Q: The target is a PE domain-containing protein from Mycobacteroides: MSWRNTASAEAQEALDTLLSTSIDLAVQNLQKSDSFIPFAVTVNAGQEHSLLSGAGEDAKQTIATLERELASQKDDLAAYALAYDTYVAALGSDAIEVRLQHREGAAMTVHAPYSKRGSIVEVGDLIAQSTTRTIW

The starting binder is a nanobody, numbered sequentially along its chain: QLQLVESGGGLVQAGGSMRLSCAASGSIRYFPMGWHRQAPGKQRELVAAINRDGTNYDDSVKGRFTISRDNTKNTVYLQMNSLKVEDTAVYYCARWISGEDYEWVYWGQGTQVTVSS

Modelled complex:
């Protein structure tokens, strides 16, 4: 486990909560629509969570705007998740992509493959990979 | 930190049955869950796993053990029937995410199962 041996219990808990929260919110949005607007979920040093809703004209621009907002808060944040809809060719599936970063150094990208039929959204097994930090 | 707390272990005679429970302090809904066991002097081995695609069992327990989950209670179960002395071990609950070169696993503290002849 590459980052787990160096991450504190607090960092592990924060990222786990952010991951679960992000997937739940993405699923809720996918139950109402064929895609969802990117968003971020943050936790600050006081362990308070916040939602940053996207507002850009397309997914790429919205993600960039969220990244700038997250960077502007880097001194106050302990961790964040950035979530958006994507397609992963290697999985042959649509996926919720969640980029997780903690100020202590842990960073990972998680894919939650999903399928949708009307309002029914089914999420498959999560797949994680290491990634580089961006704002710290 | 996510906590996994196993219960239900103890002493049972060979041929008997036992049910283990694993209570998670957070959501298990989107995660593979499983049971591993470790006998004295041996490596920890996978016993049963449950994910979106179904269940998997070690050959030594197929037909005797059944894994199940209740996502609303954040609980995973292992029903163990026709127990053998060889099933004696500490049983650990796990929740994980894995990838090609990456694994994020939470382990419980374990519950002892002792099968007497």

A: All structures and binding outcomes here are computed, not measured.

Q: Binder Tyr30, in CDR1, lies against target Ile23, Val123 and Leu126 and hydrogen-bonds to Asp24. True or false: Y30L changes binding very little compared with the start.

A: False; predicted binding deteriorates, so the start remains the current lead. Leucine cannot be placed reliably, but it probably lacks both the ring's breadth and a way to bond with Asp24.

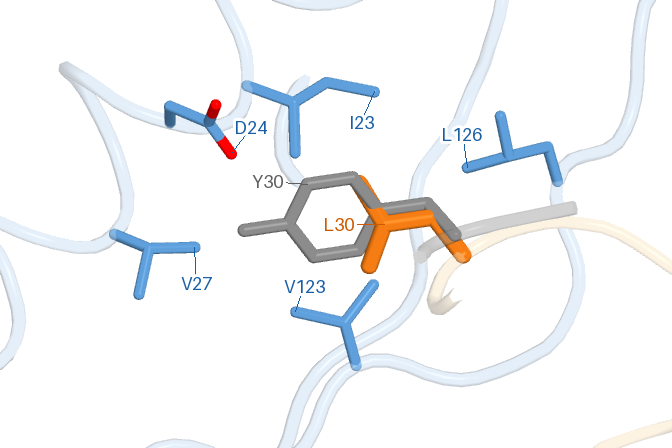
Y30L is shown with the old side chain gray, the new one orange, and target Ile23, Asp24, Val123 and Leu126 blue. Dashes in these pictures mark polar contacts in a single prediction; the text counts only contacts that most of the models share.

Q: Suppose Y30L/R95Q/Y106W were introduced. Besides Tyr30, this replaces two CDR3 residues: Arg95, salt-bridged to target Asp16, and Tyr106, touching Asp16 and the Gln12 backbone. What would happen?

A: Binding would probably weaken greatly. No dependable structure emerges; losing the salt bridge may add to the cost of Y30L, but the effects cannot be separated.

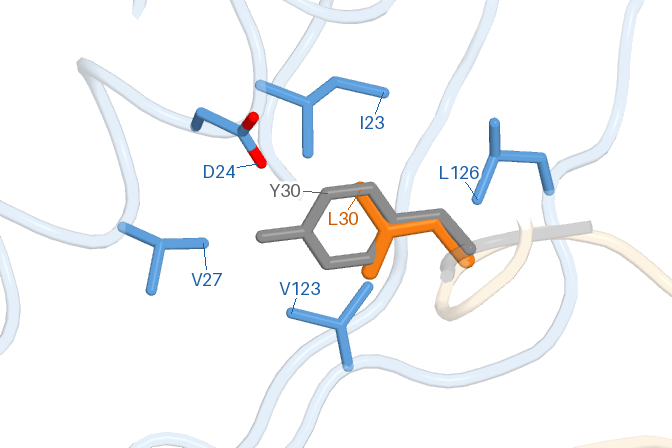
Y30L is shown beside target Ile23, Asp24, Val27, Val123 and Leu126.

Q: Binder Phe31 touches target Leu19 and Leu126, binder Asn51 bonds to target Asp125, and binder Tyr102 meets target Ser2, Trp3, Met108 and Ala128. Does F31N/N51K/Y102W improve on the current lead?

A: No, predicted binding declines. The new contacts are uncertain, and no single edit can be blamed.

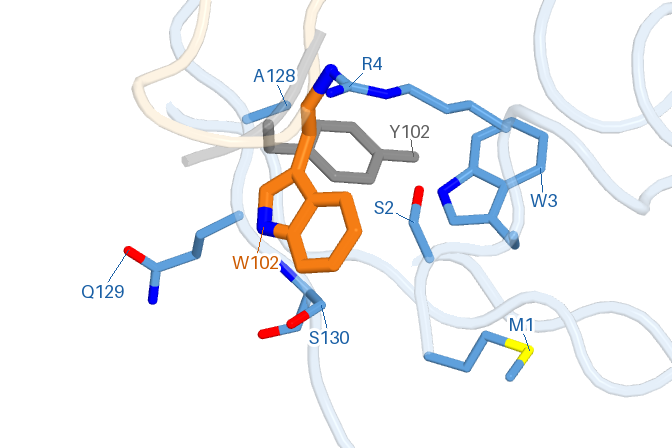
Y102W is shown near target Ser2, Trp3 and Ala128.

Q: Y30M/R52K/R95H changes Tyr30 and Arg95 again, plus CDR2's Arg52, which salt-bridges target Glu122 and contacts Val123, Gly124 and Asp125. True or false: binding changes very little.

A: False; modelled binding deteriorates sharply. The geometry is unresolved, though disturbing polar contacts in every CDR at once could explain the loss.

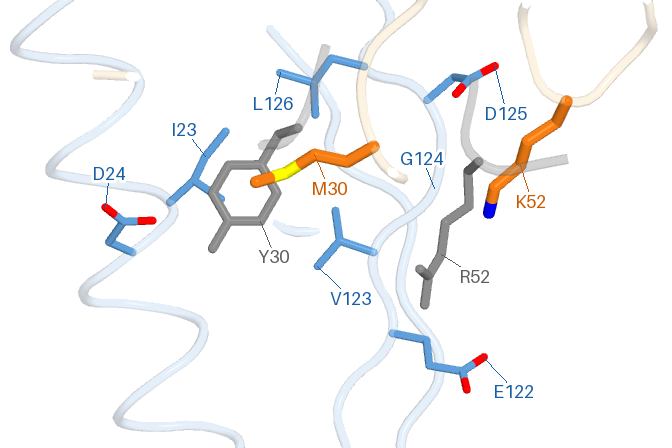
Y30M and R52K are shown with target Ile23, Asp24, Glu122 and Asp125.

Q: Suppose R52S were introduced alone, giving up that bridge to target Glu122. What would happen?

A: Binding would likely improve, and this design becomes the current lead. Ser52 rests against target Gly124 and hydrogen-bonds to both the backbone and side chain of Asp125. A short hydroxyl-bearing residue seems to suit this loop better than a long, flexible charged one.

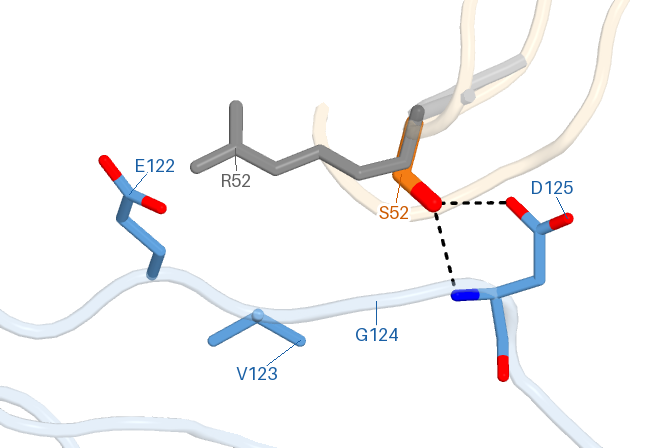
R52S is shown with target Glu122, Val123, Gly124 and Asp125.

Q: Does F31L, replacing the CDR1 ring that touches target Leu19 and Leu126, improve on the current lead?

A: No, predicted binding declines steeply, with no trustworthy placement for leucine. Since it too is hydrophobic, the ring's size or flat shape probably matters.

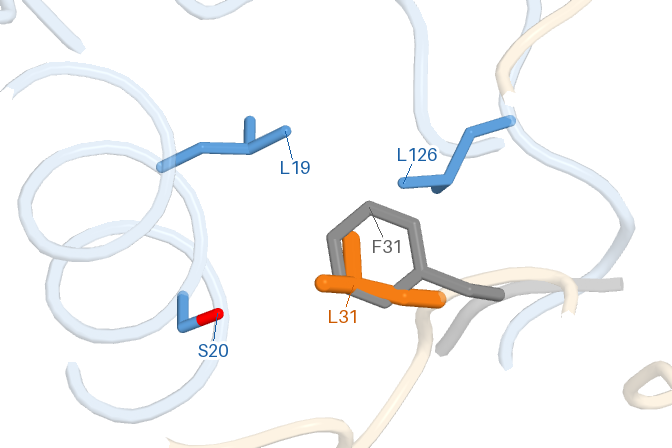
F31L is shown beside target Leu19, Ser20 and Leu126.

Q: Binder Val105, in CDR3, hydrogen-bonds through its backbone to target Arg4. True or false: V105W changes binding very little.

A: True, as predicted here, and the edit is not kept. Trp105 makes the same bond, and a backbone contact presumably depends little on the side chain.

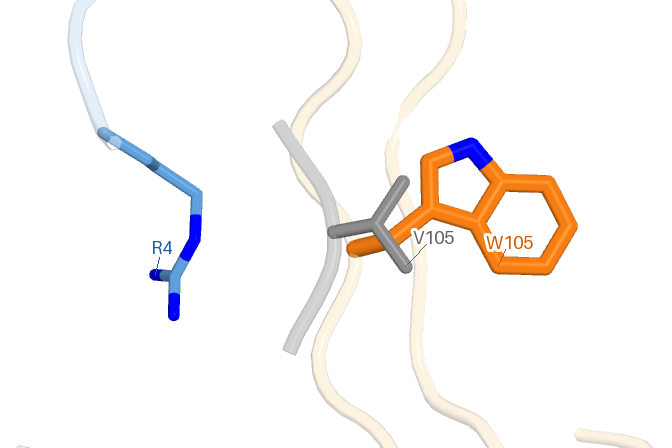
V105W is shown with target Arg4.

Q: In the current lead, Tyr106 leans on target Asp16 and hydrogen-bonds to it. Suppose Y106D were introduced. What would happen?

A: Binding would likely improve greatly, so Y106D joins R52S in the current lead. Asp106 forms a salt bridge with target Arg4, plausibly offsetting the positive charge of binder Arg95, now also near Arg4. Elsewhere, binder Gln1 gains a backbone bond to target Ala9, and binder Glu103 reaches target Met1.

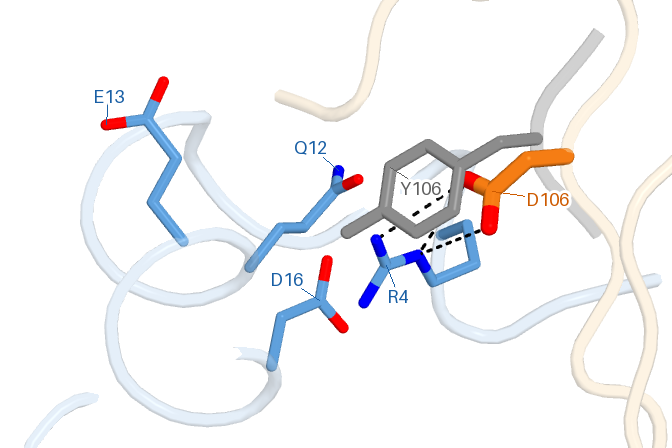
Y106D is shown with target Arg4, Gln12, Glu13 and Asp16.

Q: Binder Ser52, Arg95 and Asp106 now pair with target Asp125, Asp16 and Arg4, respectively. Does S52N/R95Y/D106S improve binding?

A: No, computed binding declines. Asn52 shifts to target Val123, while Tyr95 hydrogen-bonds to Asp16 and Ser106 to Arg4. Trading salt bridges for neutral hydrogen bonds may be costly, as may leaving Asp125.

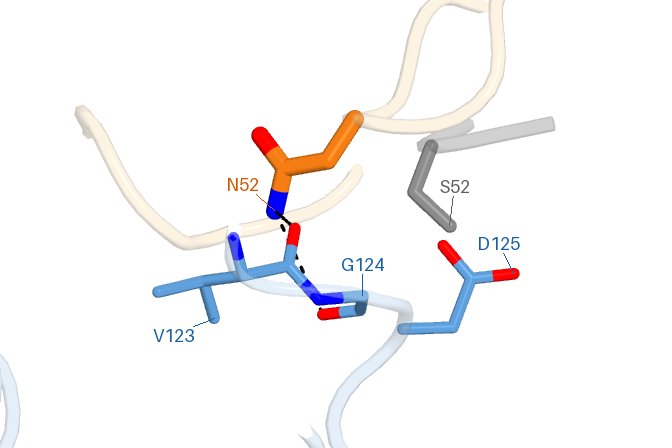
S52N is shown beside target Val123, Gly124 and Asp125.

Q: Y102F/V105I/D106Y alters the ring hydrogen-bonded to target Trp3, the valine whose backbone now bonds to target Ser2, and the partner of target Arg4. True or false: binding changes very little.

A: False; predicted binding deteriorates. Phe102 keeps the ring contacts without the hydrogen bond, Ile105 bonds through its backbone to Arg4, and Tyr106 merely rests against Arg4. Undoing the favorable Y106D is the likeliest cause.

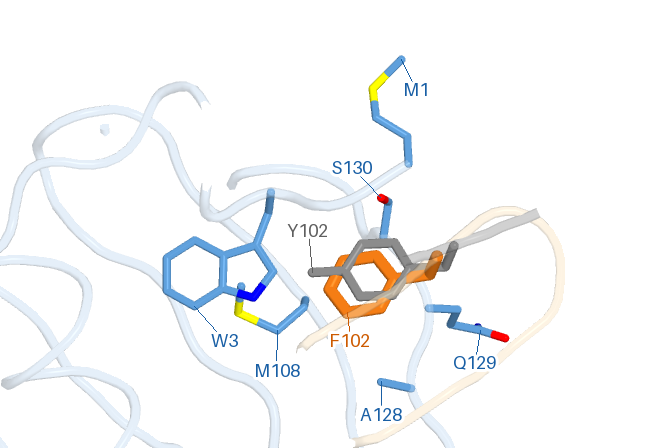
Y102F is shown with target Met1, Trp3, Met108 and Ala128.

Q: Ile97 in CDR3 lies along target Leu126, Ile127 and Ala128. Suppose I97G were introduced. What would happen?

A: Binding would probably weaken drastically. The resulting arrangement is uncertain, but glycine has no side chain to cover this stretch and may also loosen the loop.

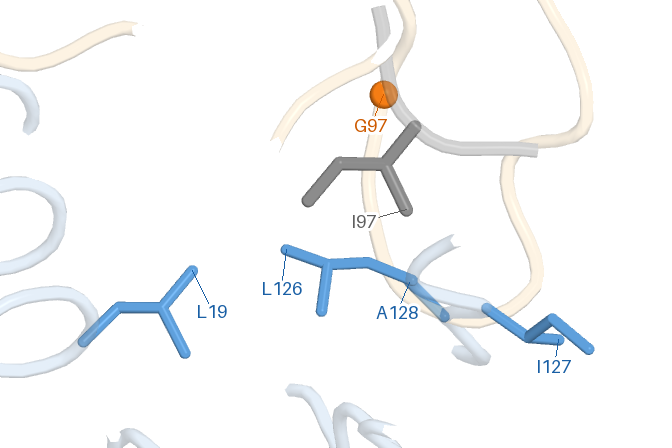
I97G is laid onto the earlier design's pose, beside target Leu19, Leu126, Ile127 and Ala128.

Q: Glu103 in CDR3 hydrogen-bonds to target Met1, Ser2 and Trp3. Does E103D improve on the current lead?

A: No, predicted binding is on a par, and Glu103 stays. The shorter aspartate loses the side-chain bonds but still touches Met1 and Ser2. Its backbone bonds to Ser2 and Trp3 persist, suggesting that these matter more.

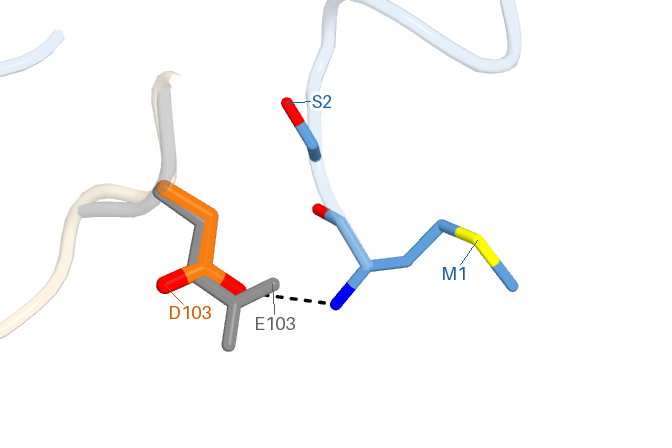
E103D is shown with target Met1 and Ser2.

Q: Binder Arg95 bridges to target Asp16 but sits near the like charge of target Arg4. True or false: R95Y alone changes binding very little.

A: False; modelled binding deteriorates severely. Tyr95 hydrogen-bonds to both residues, yet the salt bridge is gone and binder Asp106 now lies close to Asp16. Arginine probably balances these two acids as a neutral ring cannot.

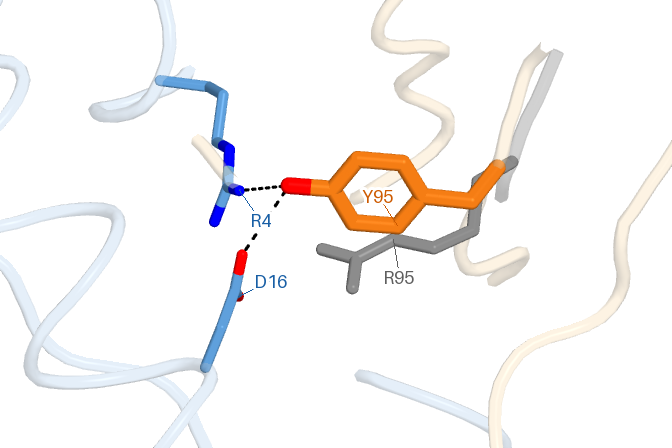
R95Y is shown with target Arg4 and Asp16.

Q: Binder Tyr102 bonds to target Trp3 and also covers Met108, Ala128, Gln129 and Ser130. Suppose Y102W were introduced alone. What would happen to binding?

A: Probably little change at all, so the current lead stands. Trp102 covers the same residues without the hydrogen bond, which suggests that aromatic surface counts for more than the hydroxyl.

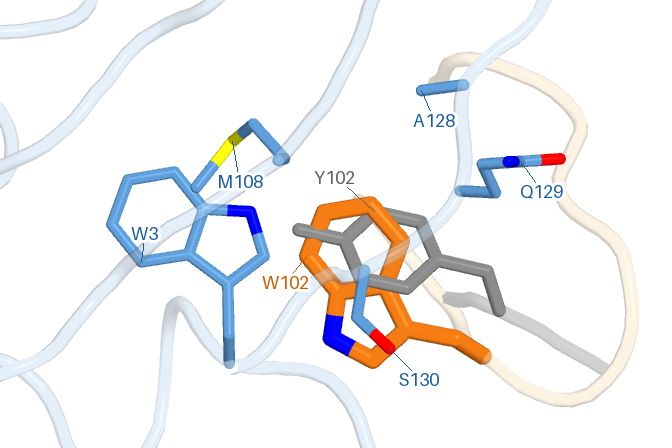
Y102W is shown among target Trp3, Met108, Ala128, Gln129 and Ser130.

Q: Binder Tyr30, Phe31 and Ile97 all converge on target Leu126. Does Y30R/F31Q/I97V improve binding?

A: No, predicted binding falls far below the current lead's. No reliable contacts can be read, but two polar replacements and a shorter side chain plausibly cover this hydrophobic patch poorly.

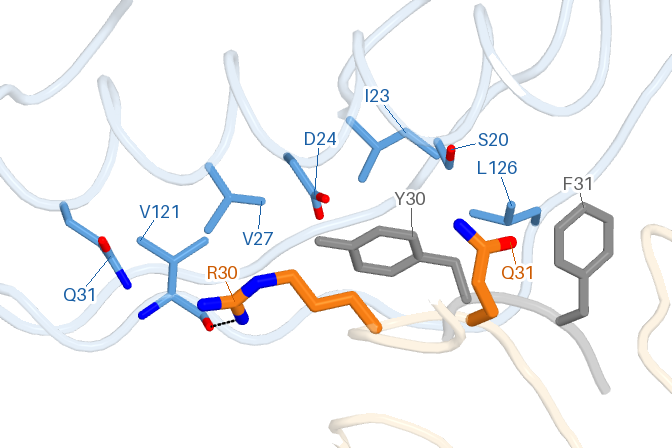
Y30R and F31Q are shown near target Ser20, Ile23, Asp24 and Leu126.

Q: True or false: R95H, replacing the binder's salt-bridge partner for target Asp16, changes binding very little.

A: False; computed binding deteriorates greatly. His95 only grazes target Arg4, and binder Asp106 again sits near Asp16. Short and mostly uncharged, histidine seems to share tyrosine's inability to balance the acids.

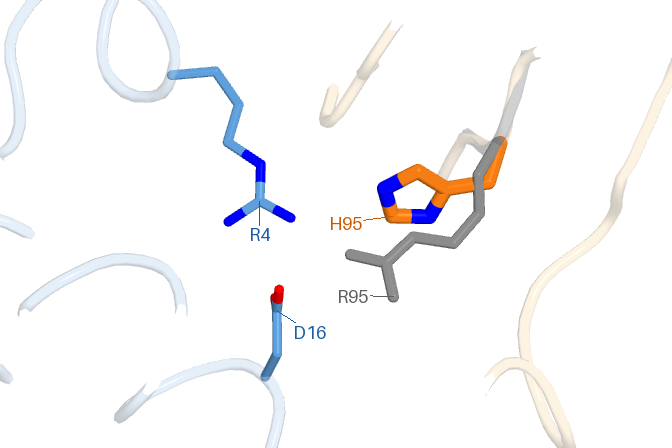
R95H is shown with target Arg4 and Asp16.

Q: Pro32 in CDR1 just brushes target Asp125, while binder Tyr102 bonds to target Trp3 and the binder's Val105 backbone to target Ser2. Suppose P32V/Y102F/V105I were introduced. What would happen?

A: Binding would likely improve, making this the current lead. Val32 still scarcely meets Asp125, Phe102 keeps the ring contacts without the hydrogen bond, and Ile105 retains the bond to Ser2. These contacts do not explain the gain, and no one edit can take the credit.

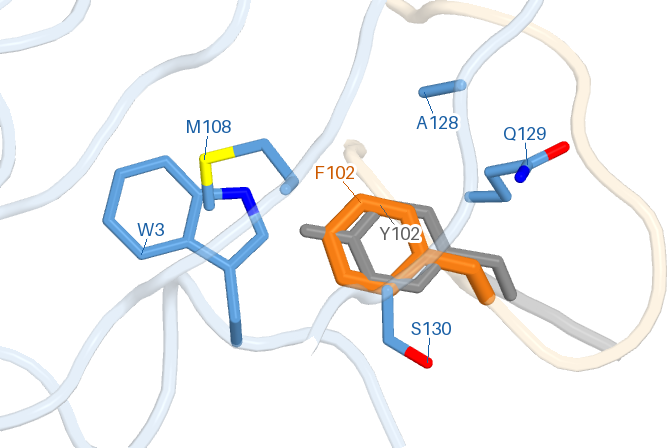
Y102F is shown among target Trp3, Met108, Ala128, Gln129 and Ser130.

Q: Which design is best overall?

A: The one carrying P32V/R52S/Y102F/V105I/Y106D, which has a confidently modelled interface and is predicted to bind far better than the start: QLQLVESGGGLVQAGGSMRLSCAASGSIRYFVMGWHRQAPGKQRELVAAINSDGTNYDDSVKGRFTISRDNTKNTVYLQMNSLKVEDTAVYYCARWISGEDFEWIDWGQGTQVTVSS

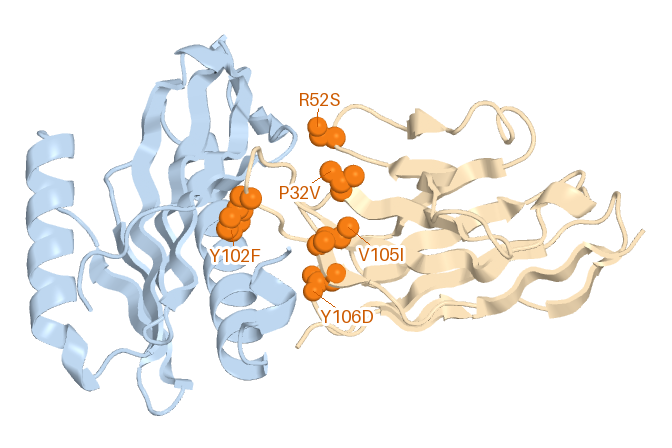
The whole final complex shows the target in pale blue, the binder in pale orange, and side chains that differ from the start as orange spheres.

Q: What does this target want from a binder?

A: The predictions favor complementary charges, with binder Arg95 facing target Asp16 and binder Asp106 facing target Arg4. Around target Leu126 they favor aromatic rings at binder positions 30 and 31 and a bulky hydrophobic residue at 97, although Phe31 is not among the final model's clear contacts. Beside target Asp125, they prefer a small hydrogen-bonding serine at binder position 52.

Binder position 102 accepts different aromatic rings against target Trp3 and Met108, which the unedited binder Trp104 also touches. Binder positions 103 and 105 appear to work largely through their backbones and allow some variation. The predictions argue against neutralizing either salt bridge, removing the CDR1 rings, or stripping the side chain from position 97.